# Which side chains suit the histidine loop of a bacterial cupin? A variant-by-variant walk-through

Target sequence, a cupin type-2 domain-containing protein from Bacillota: MEKINIADILEFTAEKSARKAIFKAGSLDTGLLLYAPGQTTPDHKHSDIDEVFYVISGKGTISINKEEISVKEKDIIFSPAGETHGFHNTSSDNWVVLQIKIDISSKE

Starting binder sequence, an 89-residue minibinder: SMVADIMDFVRTLIAEADAKGQKNAKRTLQEVLAKLDKIYQLARRNPGLSKEYLKSLIDQVIQDAKKEAGGDKDTIKYLDDILLVLQQN

The two are predicted to dock like this:
Amino acid sequence: MEKINIADILEFTAEKSARKAIFKAGSLDTGLLLYAPGQTTPDHKHSDIDEVFYVISGKGTISINKEEISVKEKDIIFSPAGETHGFHNTSSDNWVVLQIKIDISSKE
Amino acid sequence: SMVADIMDFVRTLIAEADAKGQKNAKRTLQEVLAKLDKIYQLARRNPGLSKEYLKSLIDQVIQDAKKEAGGDKDTIKYLDDILLVLQQN
């Protein structure tokens, strides 16, 4: 069993968004996505990874297959393998998103 | 695979640079793509290589390309976009 408090690992950088790794075990990879105002992750895809995003604090825009969706604190989003997604902190506050990745390449 | 997905992303950047007439950026991205293809072939021949090791190889390719870009802002932006996508893996 491993435990952390996200307050102990929060770190925002001035120039670009950050990812802080939390747990990595087998097919599971958990991390925090950290966006200061205006920061982004470009649209991209993972052919072999299912992802869940949980908005811990703040708000922003997630692009899903080129459609922009506004999200806020406590929203939960599922993005299956092969789906294109991107992130943009369109707000004036810091945006913190929990990312849970499951590698599904061995399941089929 | 992760490497193939990163290569697909780089192909989208090459198309963008081409459409915008950014010849230096396009050339640099094409060179990056060729080096990623070598990493892809390495991974295919060596299925036991870890994802973290492959990420480190990709990161090194991008960092070297940034050093060679000579302050070309368009090229640096594309390369930074690749790093942002890489950190999602």

Everything below, structures and outcomes alike, was computed, not measured at the bench, so whether any of these designs really binds is unknown.

Cupins are a large family built around a small β-barrel. The site here combines a loop on the target, P42 to D48, with a second short stretch around K16 and S17 and the neighboring strands. It is a mixed surface: lysines at K16, K24, K45 and K101, an arginine at R19, acids at D43, D48 and D103, and less polar patches at P42, L33 and F87.

The starting binder met it mainly with helix 1 and helix 4. On helix 1, D5 and D8 paired with the target's K45, while F9 lay against P42. On helix 4, D80 paired with K16, and L84, V85, Q87 and Q88 covered the surface between the loop and the strands. Helix 3 added a salt bridge from E52 to the target's K24. Each variant below was built on the working design, meaning the best one so far.

## D5E

The first mutation lengthened an acid on helix 1. D5 made a salt bridge with the target's K45, packed against H46 and S47, and hydrogen-bonded to S47 through both its backbone and its side chain.

As a result of D5E, predicted affinity decreased sharply, and the starting binder remained the working design. E5 could not be placed with confidence. Charge was unchanged, so the likely problem was size: the longer side chain probably did not fit where the shorter one had.

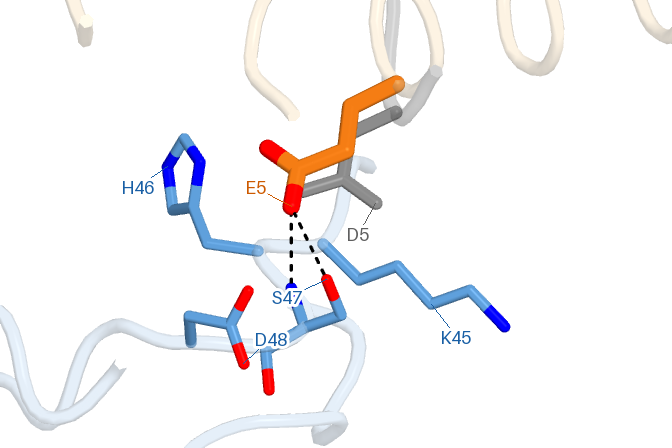
Close-up of D5E, with the old side chain in gray, the new one in orange, and the target's K45, H46, S47 and D48 in blue. Only one of the repeated predictions is pictured each time, with dashes for its possible hydrogen bonds; the text goes by what most predictions agree on, which may be fewer bonds.

## S1L with Q87N

S1, at the start of the chain, used its backbone to hydrogen-bond with the target's S47 and D48. Q87, on helix 4, hydrogen-bonded to the backbone of S17 and packed against A18 and R19. This variant changed both.

Provided S1L and Q87N were present together, the binder's hold on the target was predicted to loosen, so neither was kept. L1 retained only slight contact with S47 and D48, and N87 only slight contact with R19. The shorter N87 probably reached less of the surface, but the pair was not separated, so the loss cannot be assigned to either mutation.

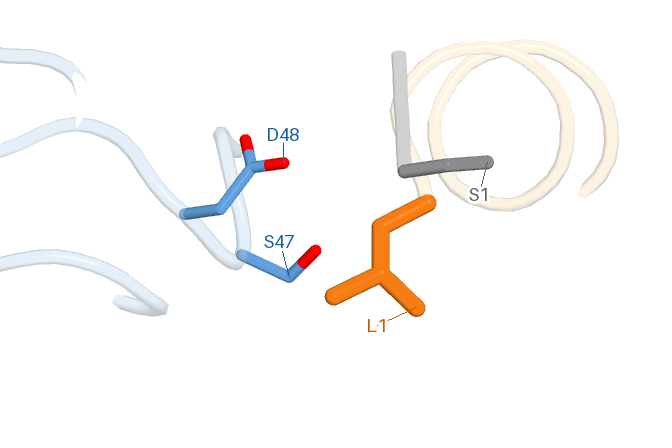
Close-up of S1L, showing the target's S47 and D48.

## D81Q with Q87K

D81 sat on helix 4 against the target's P42. Here it lost its charge, while Q87, with its contacts to S17, A18 and R19, was replaced by a lysine.

As a result of D81Q and Q87K, affinity toward the target was predicted to be lost, though not drastically. The working design did not change. Q81 still packed on P42, but K87 made only marginal contact with R19. A positive side chain facing the target's arginine is a plausible reason, since like charges repel.

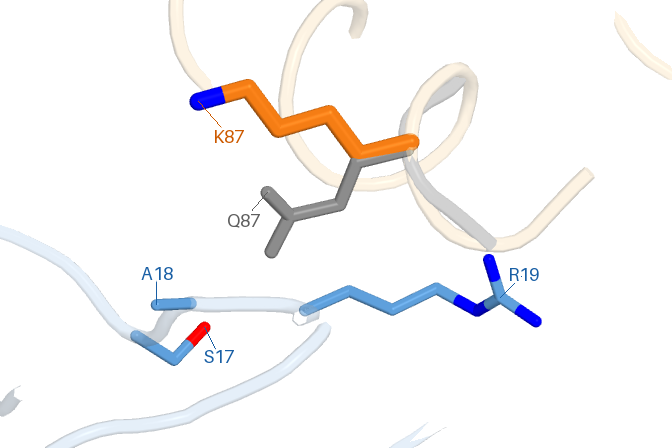
Close-up of Q87K, showing the target's S17, A18 and R19.

## D5Q with Q87E

This variant returned to D5, with its salt bridge to the target's K45 and its contacts at H46 and S47, and made it a neutral glutamine. It also put an acid at Q87, beside S17, A18 and R19.

Probably, D5Q and Q87E together left the binder holding the target much less tightly, and both were dropped. Neither new side chain had a position the model was sure of. Q5 could no longer form a salt bridge with K45, which may have contributed, but the separate effect of Q87E is unknown.

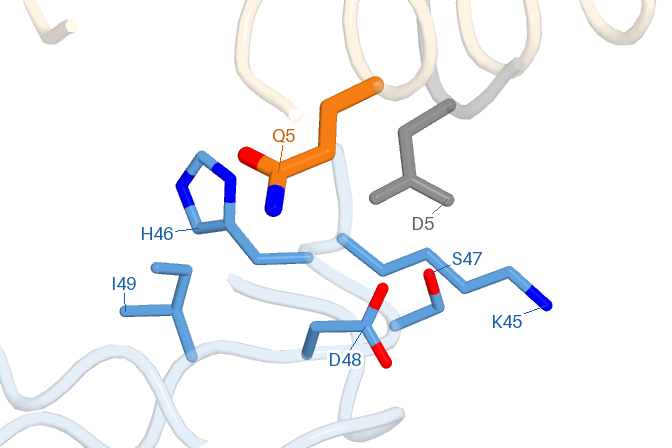
Close-up of D5Q, showing the target's K45, H46, S47, D48 and I49.

## D81Q with Q87M

D81Q appeared again, replacing the acid against the target's P42. This time its partner was Q87M, a long, uncharged side chain in place of the glutamine over S17, A18 and R19.

D81Q with Q87M — predicted call: no real difference. The starting binder stayed in place. Q81 kept its packing on P42, and M87 still covered A18 and R19 despite losing the hydrogen bond to S17. Because D81Q was shared with the lysine variant, the comparison suggests that methionine suits position 87 better than lysine, probably because it brings no positive charge to R19.

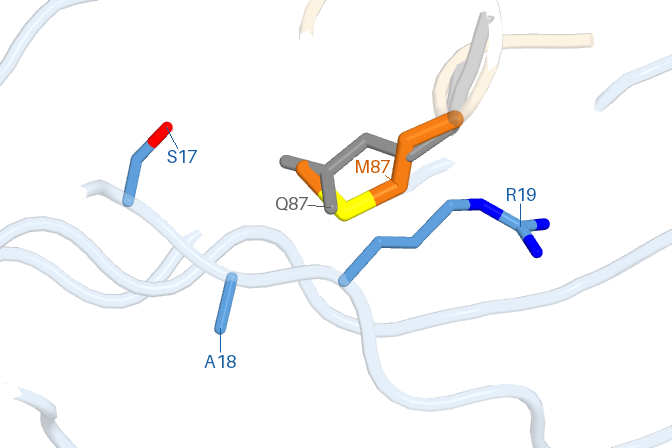
Close-up of Q87M, showing the target's S17, A18 and R19.

## S1G with L83Q

S1 was making backbone hydrogen bonds to the target's S47 and D48. L83, on helix 4, had only a slight contact with K16. The mutations removed the first side chain and made the second polar.

By the model's reckoning, the S1G and L83Q variant was about as good a binder as the working design, which was therefore left alone. G1 kept the backbone hydrogen bond to S47 but not the one to D48, and Q83 touched K16 as lightly as before. That fits a position 1 that works through its backbone, which glycine also has.

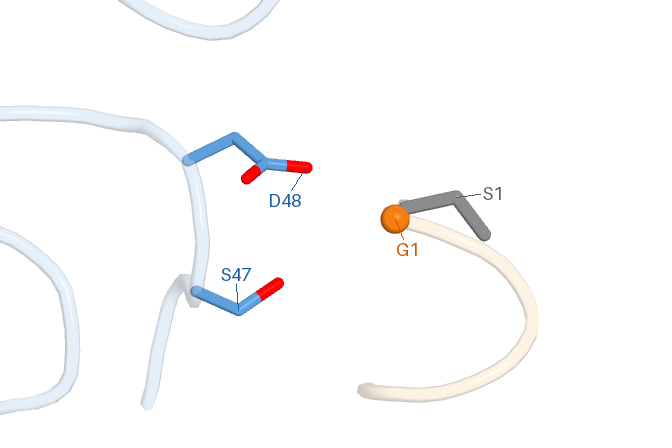
Close-up of S1G, showing the target's S47 and D48.

## K66I with D74E

K66 on helix 3 and D74 on helix 4 both lacked a steady contact with the target. One mutation swapped a charge for a greasy side chain; the other kept the charge and added length.

As a result of K66I and D74E, predicted affinity held about level, and neither mutation was carried forward. I66 and E74 made no steady contact either, so there was little at the interface for them to alter.

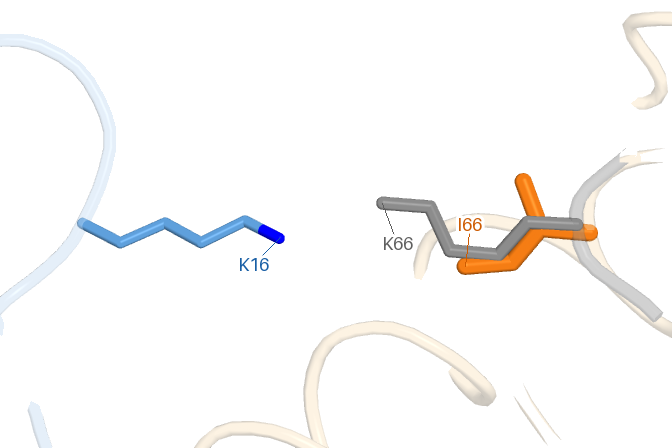
Close-up of K66I, showing the target's K16.

## E52D with Q88N

E52, on helix 3, packed on the target's K24 and formed a salt bridge with it. Q88, near the end of helix 4, packed on L33, T41 and H44, hydrogen-bonded to Q99, and made a backbone hydrogen bond to K101. Both side chains were shortened.

Provided E52D and Q88N were present, the binder's hold on the target was predicted to stay roughly the same, so the working design was still the starting binder. D52 kept the salt bridge to K24. N88 kept only its backbone hydrogen bond to K101. The contacts do not explain why losing so much at position 88 cost so little.

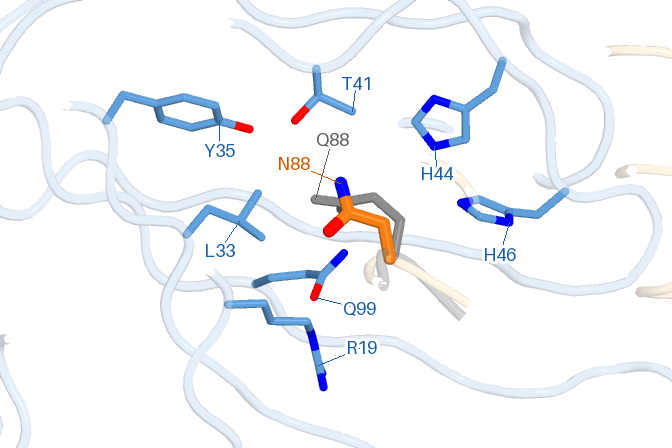
Close-up of Q88N, showing the target's R19, L33, Y35, T41, H44, H46 and Q99.

## F9W with D81F

F9 on helix 1 and D81 on helix 4 both packed against the target's P42. This variant enlarged the first aromatic ring and replaced the acid with a second aromatic residue.

As a result of F9W and D81F, affinity toward the target was predicted to be lost by a wide margin, and both were discarded. Neither W9 nor F81 settled into a position that could be trusted. Two bulkier side chains converging on one proline may have been too much, though nothing here shows which did the damage.

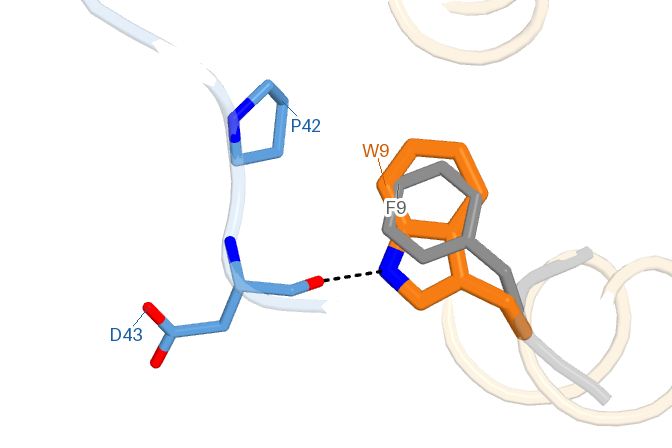
Close-up of F9W, showing the target's P42 and D43.

## Q88M with N89S

Q88 had its mixture of packing on the target's L33, T41 and H44 and hydrogen bonds to Q99 and K101. N89, the last residue, hydrogen-bonded to H46 and used its backbone to bond with K101. Both were changed.

Probably, Q88M and N89S together left the binder holding the target more tightly, and both were carried into the working design. M88 packed on L33, T41 and H44, added F87, and kept the backbone bond to K101. S89 kept its own backbone bond to K101 but gave up H46. The likely gain was a nonpolar side chain against L33 and F87, although N89S was not tested alone.

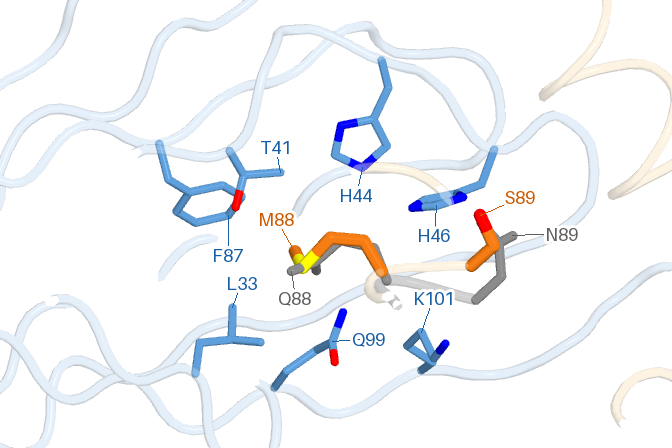
Close-up of Q88M and N89S, showing the target's L33, T41, H44, H46, F87, Q99 and K101.

## L84M with S89N

L84, on helix 4, packed on the target's K16 and P42. It became methionine, while S89 went back to the original asparagine, which could again reach beyond its backbone bond to K101.

L84M with S89N — predicted call: worse. The working design kept L84 and S89. M84 still packed on K16 and P42, and N89 regained its hydrogen bond to H46. The listed contacts were therefore no poorer, and they do not explain the loss.

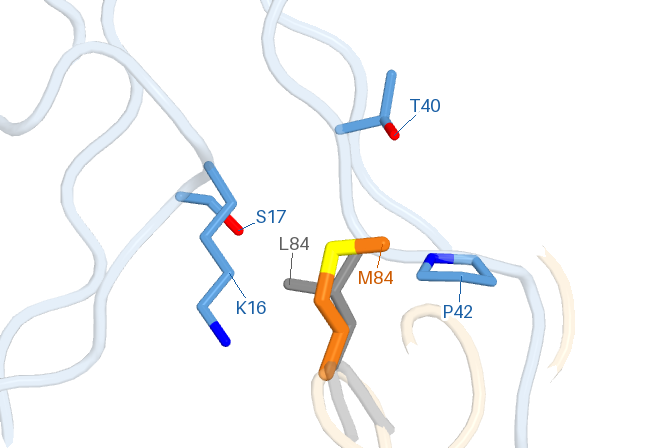
Close-up of L84M, showing the target's K16, S17, T40 and P42.

## D81Y

D81 was changed on its own here. The acid packed against the target's P42 and formed no salt bridge.

By the model's reckoning, the D81Y variant was a stronger binder than the working design, and it took over that role. Y81 packed on P42 and hydrogen-bonded to T40. F9 also gained contacts with D43 and H44, while L84 and V85 gave up theirs with P42. Tyrosine probably suited the spot because it offers both an aromatic ring for the proline and a polar group for the threonine.

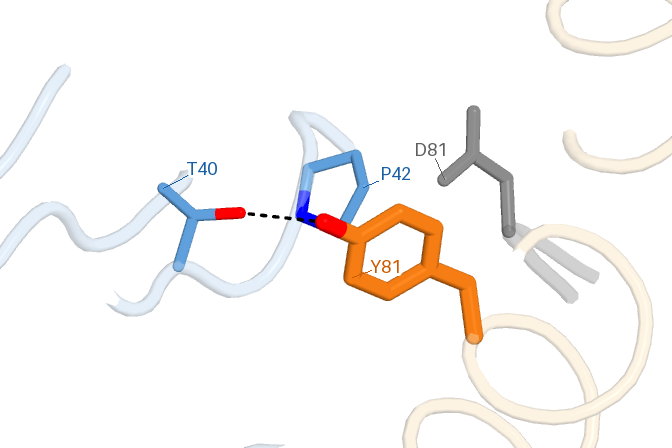
Close-up of D81Y, showing the target's T40 and P42.

## D8I with M88R

D8, on helix 1, formed a salt bridge with the target's K45. M88 packed on L33 and H44 and made backbone hydrogen bonds to Q99 and K101. The mutations replaced an acid with a greasy residue and a greasy residue with a positive one.

As a result of D8I and M88R, predicted affinity decreased greatly, and D8 and M88 were retained. I8 only grazed K45, and D5 lost its salt bridge to the same lysine. R88 packed on L33 and F87 and hydrogen-bonded to Y35 and T41, so it was not short of contacts. Losing negative charge opposite K45 is the likelier reason, but the two mutations were not separated.

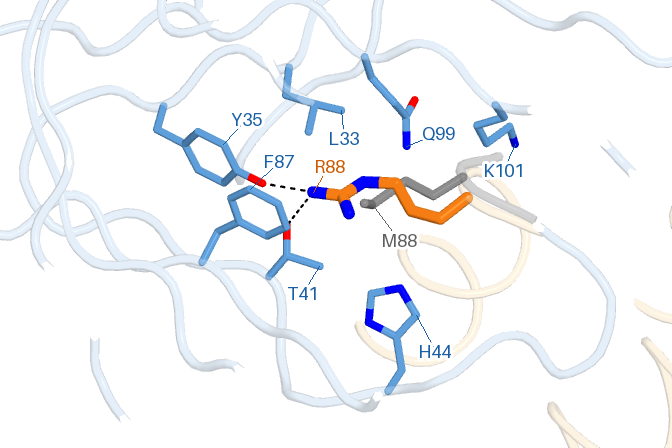
Close-up of M88R, showing the target's L33, Y35, T41, H44, F87, Q99 and K101.

## E52F

E52 held its salt bridge with the target's K24 from helix 3. This single mutation replaced the acid with an aromatic side chain.

Provided E52F was present, the binder's hold on the target was predicted to stay about the same, and E52 was kept. F52 scarcely met K24. The salt bridge apparently contributed little overall, perhaps because the phenylalanine made up for it in some way the contacts do not show.

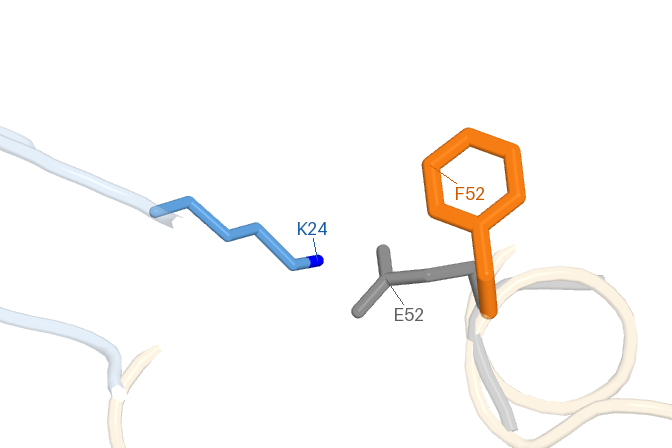
Close-up of E52F, showing the target's K24.

## E52D with Q60K

The acid facing the target's K24 was shortened again, this time alongside Q60K. Q60 lay on helix 3 without a steady contact with the target.

As a result of E52D and Q60K, affinity toward the target was predicted to be gained, and both mutations joined the working design. D52 kept the salt bridge to K24, and K60 had no steady contact. The interface looked much as before, so the contacts do not explain the gain or say which mutation produced it.

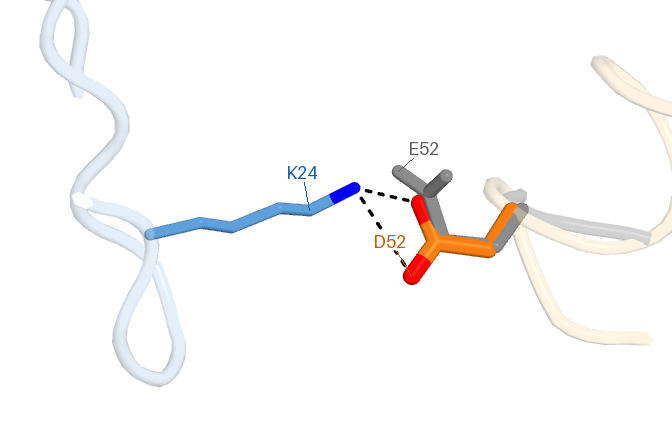
Close-up of E52D, showing the target's K24.

## L84E with M88Q

By now L84 packed on the target's S17, A18, R19 and T41, and M88 on L33 and H44, with backbone hydrogen bonds to Q99 and K101. One mutation introduced an acid; the other restored the original glutamine.

Probably, L84E and M88Q together left the binder holding the target far less tightly, and neither was adopted. E84 packed on K16 and P42 instead, while Q88 packed on L33 and T41 and hydrogen-bonded to Y35 and T41. F9 lost its contacts with D43 and H44. Replacing two nonpolar side chains with polar ones probably weakened the packing, in proportions that remain unknown.

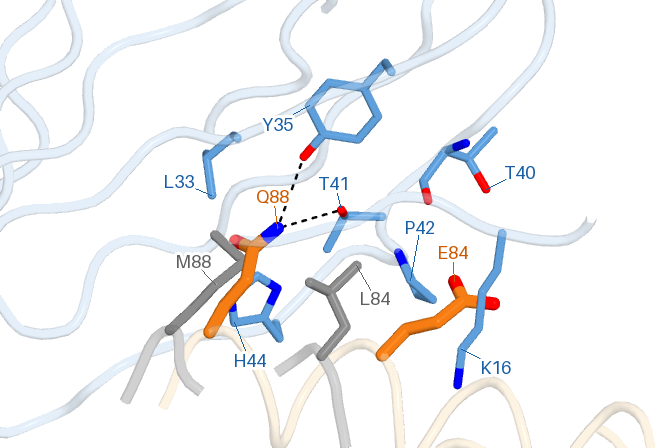
Close-up of M88Q and L84E, showing the target's K16, L33, Y35, T40, T41, P42 and H44.

## K51E with Q87M

K51, on helix 3, formed salt bridges with the target's D48 and D103. Q87 packed on R19 and made a backbone hydrogen bond to K101. The first mutation reversed a charge, and the second brought back methionine.

K51E with Q87M — predicted call: much worse. K51 and Q87 stayed. E51 lay near D103, acid against acid, and that repulsion is the likeliest reason. M87 packed on A18 and R19, and it had been tolerated earlier beside D81Q, but in a different background, so its share here is uncertain.

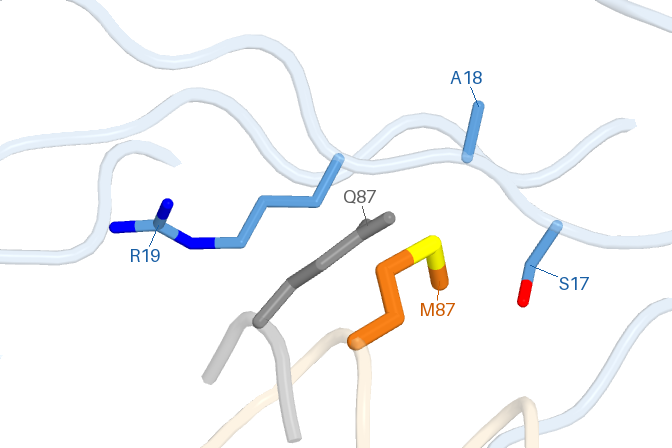
Close-up of Q87M, showing the target's S17, A18 and R19.

## L42M with V61T

L42 on helix 2 and V61 on helix 3 had no steady contact with the target. Both received side chains of fairly similar size.

By the model's reckoning, the L42M and V61T variant was about as good a binder as the working design, which went forward without them. M42 and T61 made no steady contact either, consistent with the small effect.

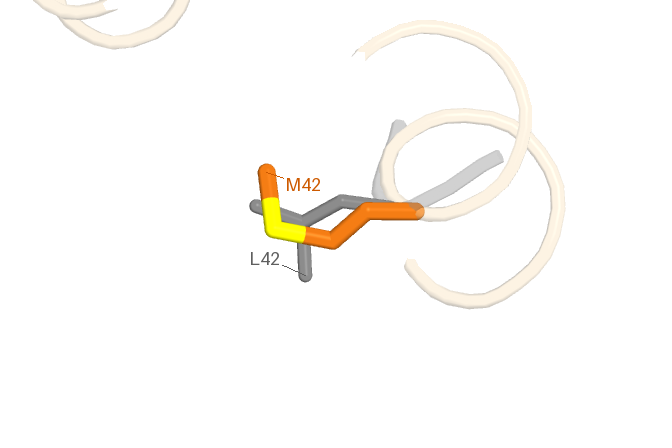
Close-up of L42M, with no target residue close enough to be drawn.

## The final design

The overall best carried E52D, Q60K, D81Y, Q88M and N89S, and was predicted to bind far better than the starting binder.

Final binder sequence: SMVADIMDFVRTLIAEADAKGQKNAKRTLQEVLAKLDKIYQLARRNPGLSKDYLKSLIDKVIQDAKKEAGGDKDTIKYLDYILLVLQMS

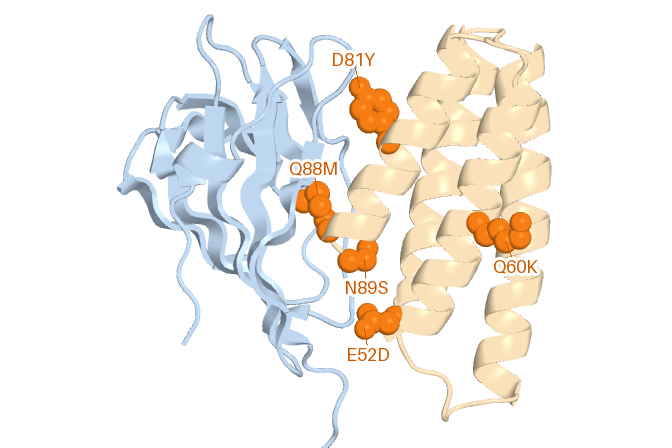
The whole final complex, with the target in pale blue, the binder in pale orange, and the side chains that differ from the start as orange spheres.

## What this target wants from a binder

The predictions favor negative charge opposite the target's K45. Position 5 looked the strictest: aspartate was preferred, the longer glutamate alone was costly, and glutamine fared badly alongside Q87E. An acid at position 8 also seems worth keeping, though D8I was tested only with M88R.

Around the target's P42, the clearest lesson is tyrosine at position 81, which improved the prediction by itself. Phenylalanine at 9 is the safer choice, since F9W failed in company with D81F.

At the end of helix 4, the predictions favor nonpolar side chains: leucine at 84 and methionine at 88, facing the target's L33 and H44. Polar or charged replacements there did badly in pairs, although Q88N was tolerated beside E52D. Serine at 89 accompanied a gain, and its reversal accompanied a loss, but never in isolation. Position 87 is best left as glutamine; methionine was sometimes tolerated, and lysine looked worse near the target's R19.

On helix 3, a lysine at 51 suits the target's D48 and D103, and an acid there is best avoided. Position 52 appears forgiving, with aspartate present in the best design. Position 1 seems to need its backbone more than its side chain, and leucine is a doubtful choice there. Changes away from the interface mostly did little, with Q60K, never tested alone, left as an open question.